# A minibinder against 2-oxo-4-hydroxy-4-carboxy-5-ureidoimidazoline decarboxylase

A phenylalanine sits on a helix amid aliphatic and charged side chains at this site on 2-oxo-4-hydroxy-4-carboxy-5-ureidoimidazoline decarboxylase from Alphaproteobacteria. Facing it is a helical minibinder of 77 residues. Each effect below comes from comparing modelled interfaces, so structures and outcomes alike are computed rather than measured.

Target sequence: MKIETINNLSVVNFINTFKNIFEKTEFIAVLSEKKRPFNNKKNLIDTFMFQFDNFKHEEKINIIKNHPDLGNKLKINNNLTEMSKKEQKNAGLDNCTEEEYLLFSKMNNEFKLKFDIPFIFAVKGANKTEIINEFKRRSNNDDKKKEFEESMRQVKKIAFFRLDEIIDE

Starting binder: SELEELRDAIEKAKASIDDMSWAEMMEAFRQLREAIARIEEALEEEGDEEELEELEELYLEVLELFYDAYQRRRENQ

Predicted structure:
Amino acid sequence: MKIETINNLSVVNFINTFKNIFEKTEFIAVLSEKKRPFNNKKNLIDTFMFQFDNFKHEEKINIIKNHPDLGNKLKINNNLTEMSKKEQKNAGLDNCTEEEYLLFSKMNNEFKLKFDIPFIFAVKGANKTEIINEFKRRSNNDDKKKEFEESMRQVKKIAFFRLDEIIDE
Amino acid sequence: SELEELRDAIEKAKASIDDMSWAEMMEAFRQLREAIARIEEALEEEGDEEELEELEELYLEVLELFYDAYQRRRENQ
Repeated sequence: MKIETINNLSVVNFINTFKNIFEKTEFIAVLSEKKRPFNNKKNLIDTFMFQFDNFKHEEKINIIKNHPDLGNKLKINNNLTEMSKKEQKNAGLDNCTEEEYLLFSKMNNEFKLKFDIPFIFAVKGANKTEIINEFKRRSNNDDKKKEFEESMRQVKKIAFFRLDEIIDE
Repeated sequence: SELEELRDAIEKAKASIDDMSWAEMMEAFRQLREAIARIEEALEEEGDEEELEELEELYLEVLELFYDAYQRRRENQ
């Protein structure tokens, strides 16, 4: 979709297009809609990132907690947005062995117990082995502040990939 | 009707929105948006254009309600 087309969408259609850029945080699309017209793709992306950055610490934690577990076999078809389904499918997470699903379940639970947030990783271009290795690396991090900062970077990286896919040059 | 239930939910949110935490405000927004989506799907199956227009008006009202509440919170901080 070209920037000119985005600038001319109805309010309703703009929000529906961008509602899941930040996982289950449609309100960021509401805030960003008020900033139309956008000059170019970079300006639009920067506007969405600014809305996220302008939230308070507690507000960012709530956004982080909205993210689904990676590799959750029981929830893949029912609890994921279409964007989240596509991302996990492209990483091969819809086609795991039972042993792999049990490993993801264990790792997700242990991560949430340790850090009180879900594990967030922008999986575009990664395979299951890379995802598992990143999971293990970050689970061994004892610095919760560092993990929170990394989770914020991953939230914004996911948002960037989603925006980049919707917006033409 | 489902539209009347939606209107009641909007009025309830309006009465309490300035007392909500940010997390409560976002949850209320999400719940109203999900209700709107369910009603839209049902009305599209029945083909009732007048009720679909009313639903869109309520959706725009929800957007303005929550945008204005968010702006008030930022001005007071």

The binder meets the target mainly through its second and third helices. Every mutation is made in the binder, and each variant is compared with the parent sequence, the best design up to that point.

1. Leu63Trp replaces a leucine on helix 3 that rests against target Ile15. Were the binder to take on this mutation, the predicted result would be a large loss of binding. The tryptophan reaches target Val11, Val30 and Lys34 as well as Ile15. More contact need not mean a better fit, and the bulky indole probably crowds a space suited to leucine.

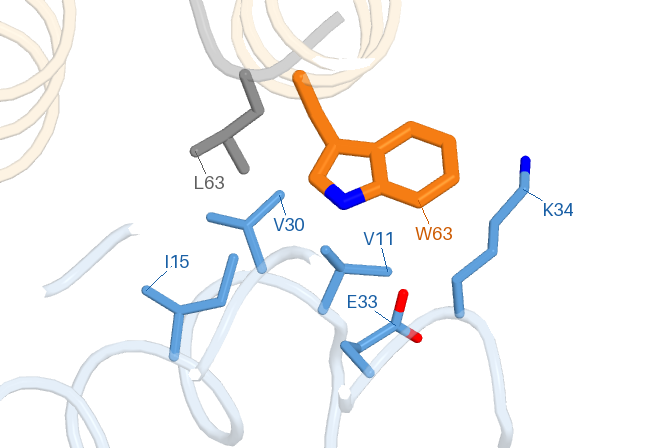
Leu63Trp beside target Val11, Ile15, Val30, Glu33 and Lys34, with the old side chain in gray, the new one in orange and target residues in blue. Here and below, any dashes link polar atoms that lie close in one sampled model; the text follows the consensus of the predictions, so the two can differ.

2. Phe66Leu removes a ring on helix 3 that lies against target Phe27. The variant, set against the parent sequence, is predicted to be a weaker binder. Leucine still touches Phe27, but the binder's other contacts shift: Phe29 leaves that ring, while Trp22 gains it and loses target Asn62. Leucine's particular shape may unsettle the surrounding packing.

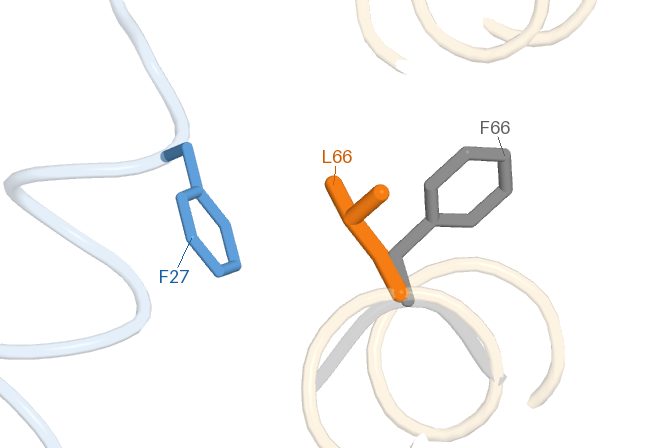
Phe66Leu with target Phe27.

3. Trp22Arg alters a helix 2 residue in contact with target Phe55, Glu59 and Asn62. The model indicates essentially unaltered binding. Arginine forms a salt bridge with Glu59 and lies along target Lys56, close to its like charge, while binder Tyr70 loses touch with Phe55. The new ion pair plausibly offsets the repulsion and the lost aromatic packing.

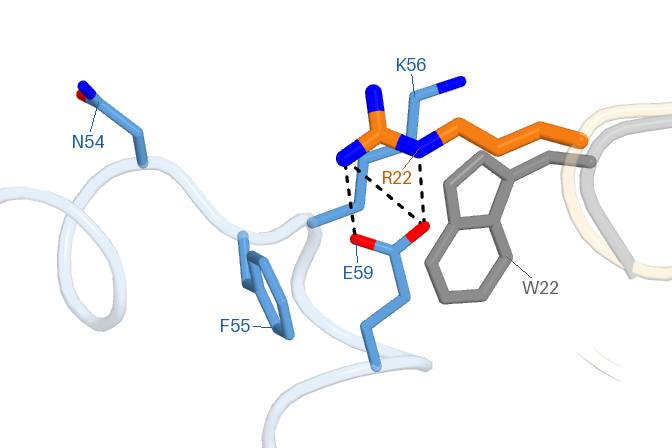
Trp22Arg near target Asn54, Phe55, Lys56 and Glu59, with the old binder laid onto the new pose.

4. Glu64Leu changes a glutamate on helix 3 that forms a salt bridge with target Lys34. The calculation suggests poorer binding. Leucine makes no lasting contact with the target, so the likely cost is a charge pair given up with no packing in return.

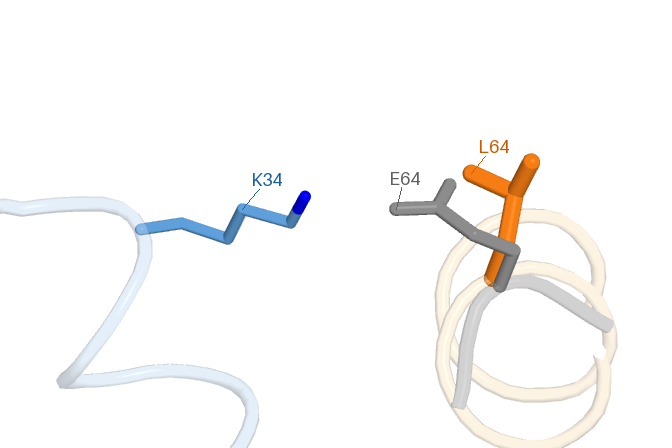
Glu64Leu with target Lys34.

5. Arg33Tyr replaces a helix 2 arginine that hydrogen-bonds to target Asn16, forms a salt bridge with target Glu26 and lies near the like charge of target Lys19. If it is introduced, binding is expected to stay about the same. Tyrosine keeps a hydrogen bond to Asn16 and leans on Lys19 and target Ile15, while binder Leu60 leaves target Val11. New packing and relief from repulsion may balance the lost salt bridge.

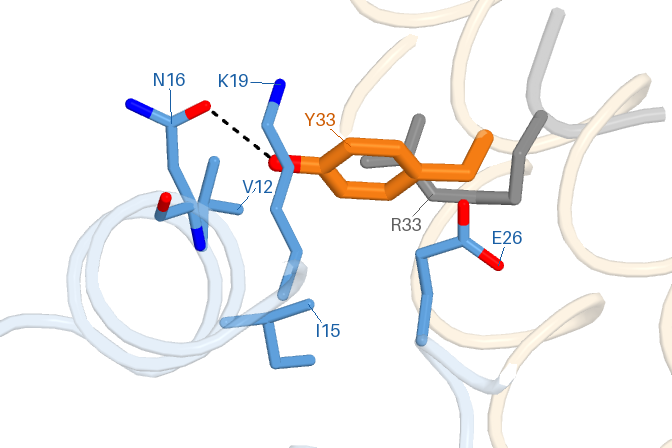
Arg33Tyr among target Val12, Ile15, Asn16, Lys19 and Glu26.

6. Phe66Met puts a flexible side chain in place of the ring that meets target Phe27. Were the binder to adopt it, no real change in binding would be predicted. Methionine holds that contact, binder Trp22 also reaches Phe27, and binder Arg74 gains a hydrogen bond to the backbone of target Asn54. A ring appears dispensable here, and methionine may adapt to the space better than leucine does.

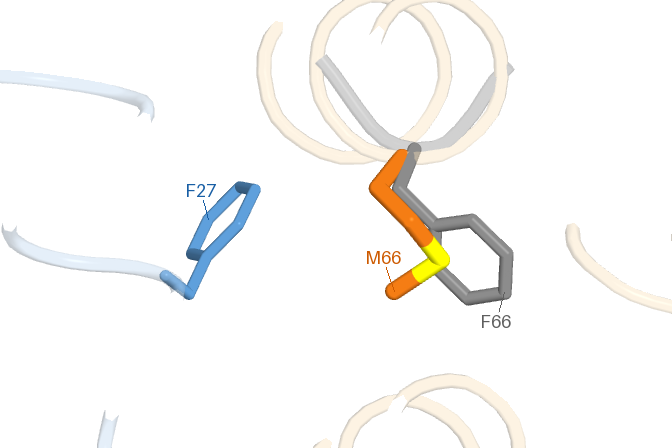
Phe66Met with target Phe27.

7. Trp22Phe shrinks the aromatic group that lies on target Phe55, Glu59 and Asn62. This variant is a stronger predicted binder and becomes the parent sequence. Phenylalanine keeps all these partners, while binder Met26 gains target Thr25 and binder Arg74 hydrogen-bonds to the backbone of target Asn54. The smaller ring may let the helices settle more closely while preserving packing that arginine gives up.

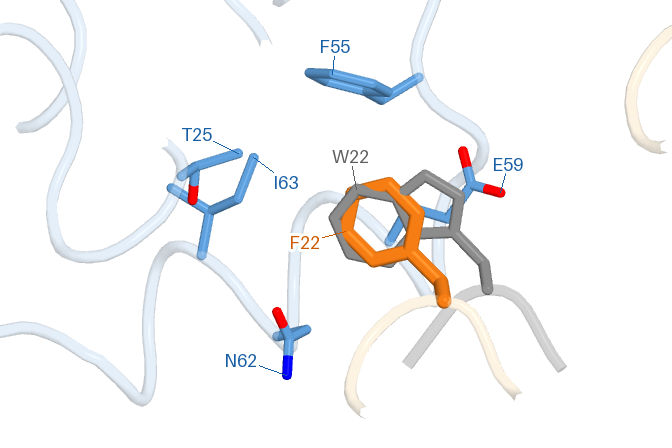
Trp22Phe among target Thr25, Phe55, Glu59, Asn62 and Ile63.

8. Arg30His shortens a helix 2 residue that, in the new parent sequence, lies against target Lys24 and Glu26. Modelled binding is essentially unaltered. Histidine loses Lys24 but stays on Glu26 and hydrogen-bonds to it, which looks like an even exchange.

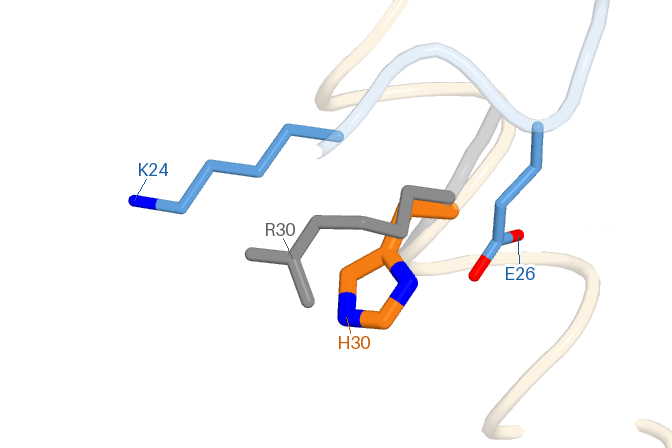
Arg30His with target Lys24 and Glu26.

9. Tyr59Arg replaces a ring on helix 3 that covers target Val12. The comparison predicts poorer binding. Arginine still touches Val12, but binder Arg33 gives up its packing against target Lys19 and Glu26 and gains a hydrogen bond to target Asn16. A flexible, charged chain is probably an inferior cover for valine, and the disturbance of Arg33 may add to the cost.

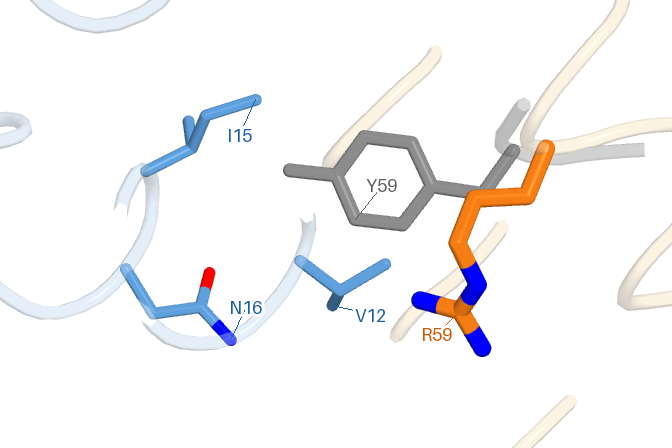
Tyr59Arg near target Val12, Ile15 and Asn16.

10. Phe66Ile sets a β-branched residue where the ring meets target Phe27. With this mutation, binding is expected to stay about the same. Isoleucine keeps the contact. Binder Glu56 and Leu60 gain target Val12 and binder Tyr59 hydrogen-bonds to target Glu26, while helix 2 loses some packing on target Thr25, Glu26 and Lys19. These shifts may cancel, though the contacts do not clearly explain why isoleucine is tolerated when leucine, in an earlier parent sequence, is not.

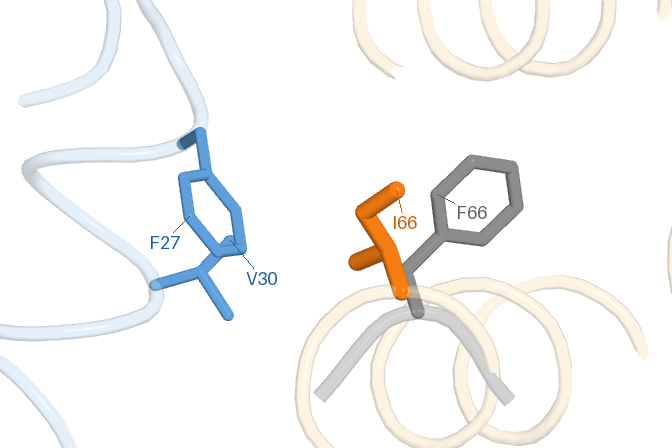
Phe66Ile with target Phe27 and Val30.

11. Glu56Asp shortens an acidic residue on helix 3 that only grazes target Val12. Were the binder to carry it, the computed result would be no appreciable change in binding. Aspartate has no persistent partner on the target, suggesting that the original contact contributes little.

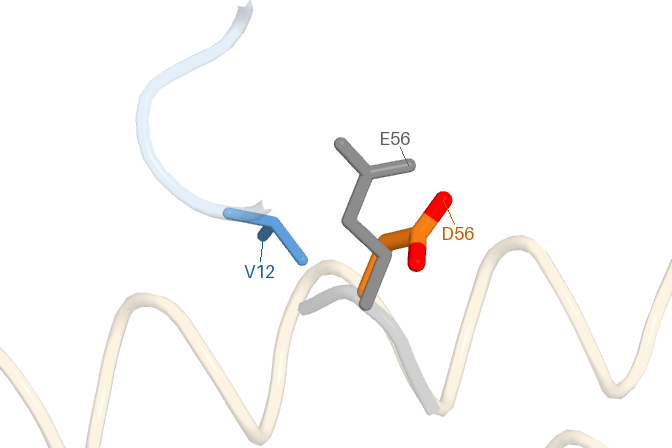
Glu56Asp with target Val12.

12. Met25Phe changes a helix 2 residue that has no regular contact with the target. Set against the parent sequence, the variant is predicted to bind more strongly, and it is carried forward as the new parent. The phenylalanine reaches target Phe27, with no other contact changes. It probably fills unused space beside that ring, burying more nonpolar surface.

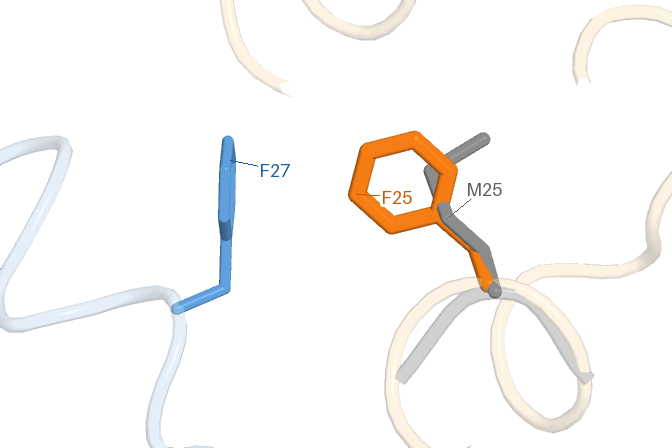
Met25Phe with target Phe27.

13. Arg30His is now made in the parent sequence carrying Trp22Phe+Met25Phe, where the arginine still lies on target Lys24 and Glu26. The model gives about the same binding. Histidine again trades the Lys24 contact for a hydrogen bond to Glu26, so the exchange seems indifferent to the added ring at binder position 25.

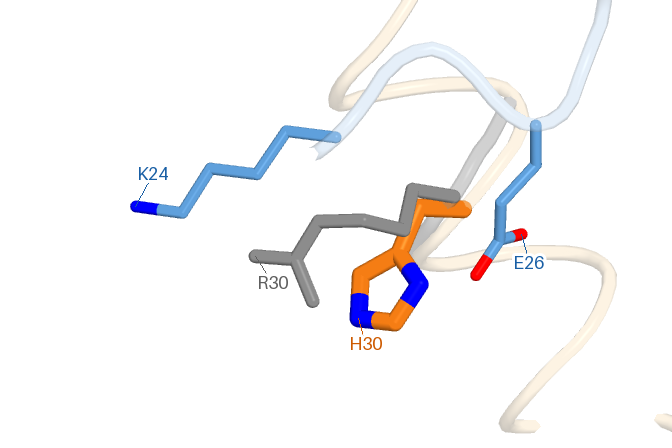
Arg30His beside target Lys24 and Glu26.

14. Arg74Lys swaps one basic residue for another near the end of helix 3, where arginine now only brushes target Asn54 and Phe55. The calculation suggests unchanged binding. Lysine retains the charge and a faint contact with Asn54, and so marginal a position probably has little to lose.

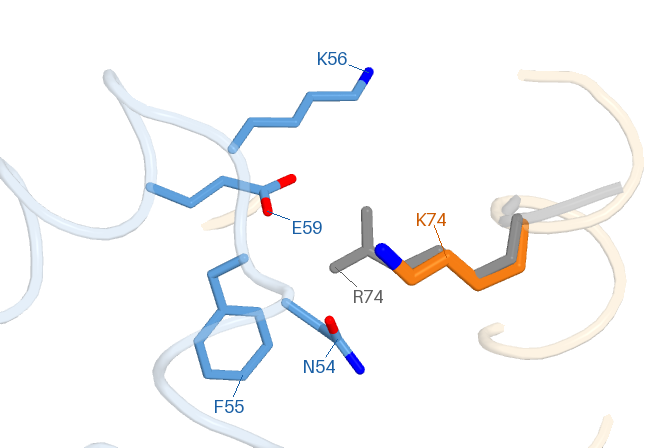
Arg74Lys near target Asn54, Phe55, Lys56 and Glu59.

15. Ala23Gly removes a methyl group on helix 2 that lightly touches target Asn62. If it is introduced, binding is predicted to remain much as it is. Glycine stays in similarly slight contact with Asn62, so the methyl group seems to add little to the interface.

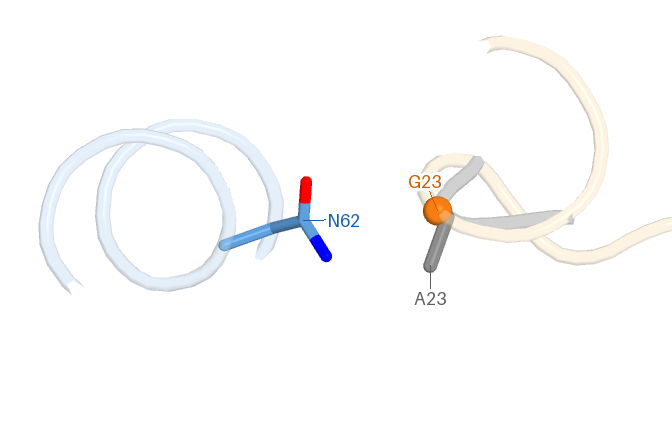
Ala23Gly with target Asn62.

16. Phe25Leu exchanges the helix 2 ring that meets target Phe27 for an aliphatic side chain. Were the binder to take it on, a loss of binding would be expected. Leucine, like the original methionine, makes no sustained contact with the target. Hydrophobicity alone seems insufficient here, and the reach and flat face of the ring are probably what count.

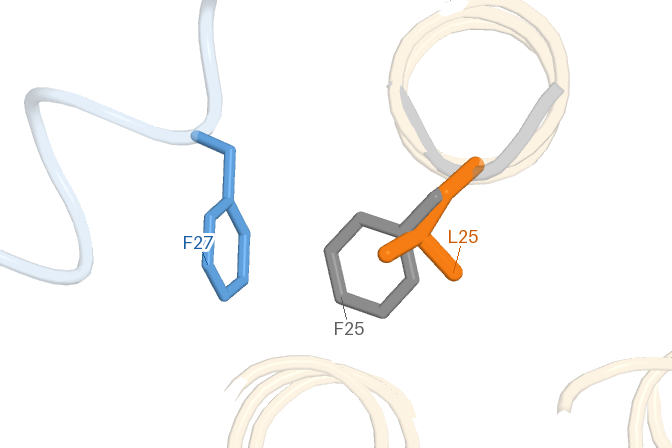
Phe25Leu with target Phe27.

The best design overall carries Trp22Phe+Met25Phe. It is predicted to bind far better than the starting binder, and its interface is modelled with confidence.

Final binder: SELEELRDAIEKAKASIDDMSFAEFMEAFRQLREAIARIEEALEEEGDEEELEELEELYLEVLELFYDAYQRRRENQ

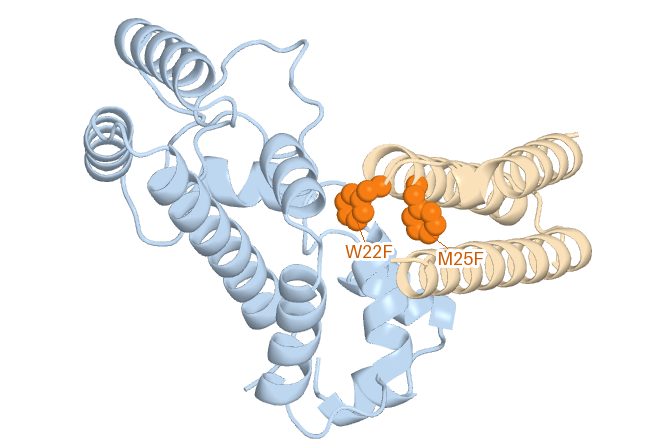
The final complex, with the target in pale blue, the binder in pale orange and the side chains that differ from the start as orange spheres.

The predictions favor a binder that surrounds target Phe27 with nonpolar side chains, here Phe25, Met26, Phe29, Phe66 and Tyr70. Binder position 25 does best with a ring, whereas position 66 accepts phenylalanine, methionine or isoleucine but fares worse with leucine. At binder position 22, against target Phe55, Glu59, Asn62 and Ile63, phenylalanine is preferred to tryptophan or arginine.

Along helix 3, the models favor keeping leucine at position 63 against target Ile15, tyrosine at 59 over target Val12, and glutamate at 64, although its salt bridge to target Lys34 is not a steady feature of the final model. Binder positions 30 and 33 tolerate other side chains capable of hydrogen bonding, and the peripheral positions 23, 56 and 74 accept small changes. The substitutions most clearly to avoid on this helix are arginine at 59, leucine at 64 and, above all, a bulky tryptophan at 63.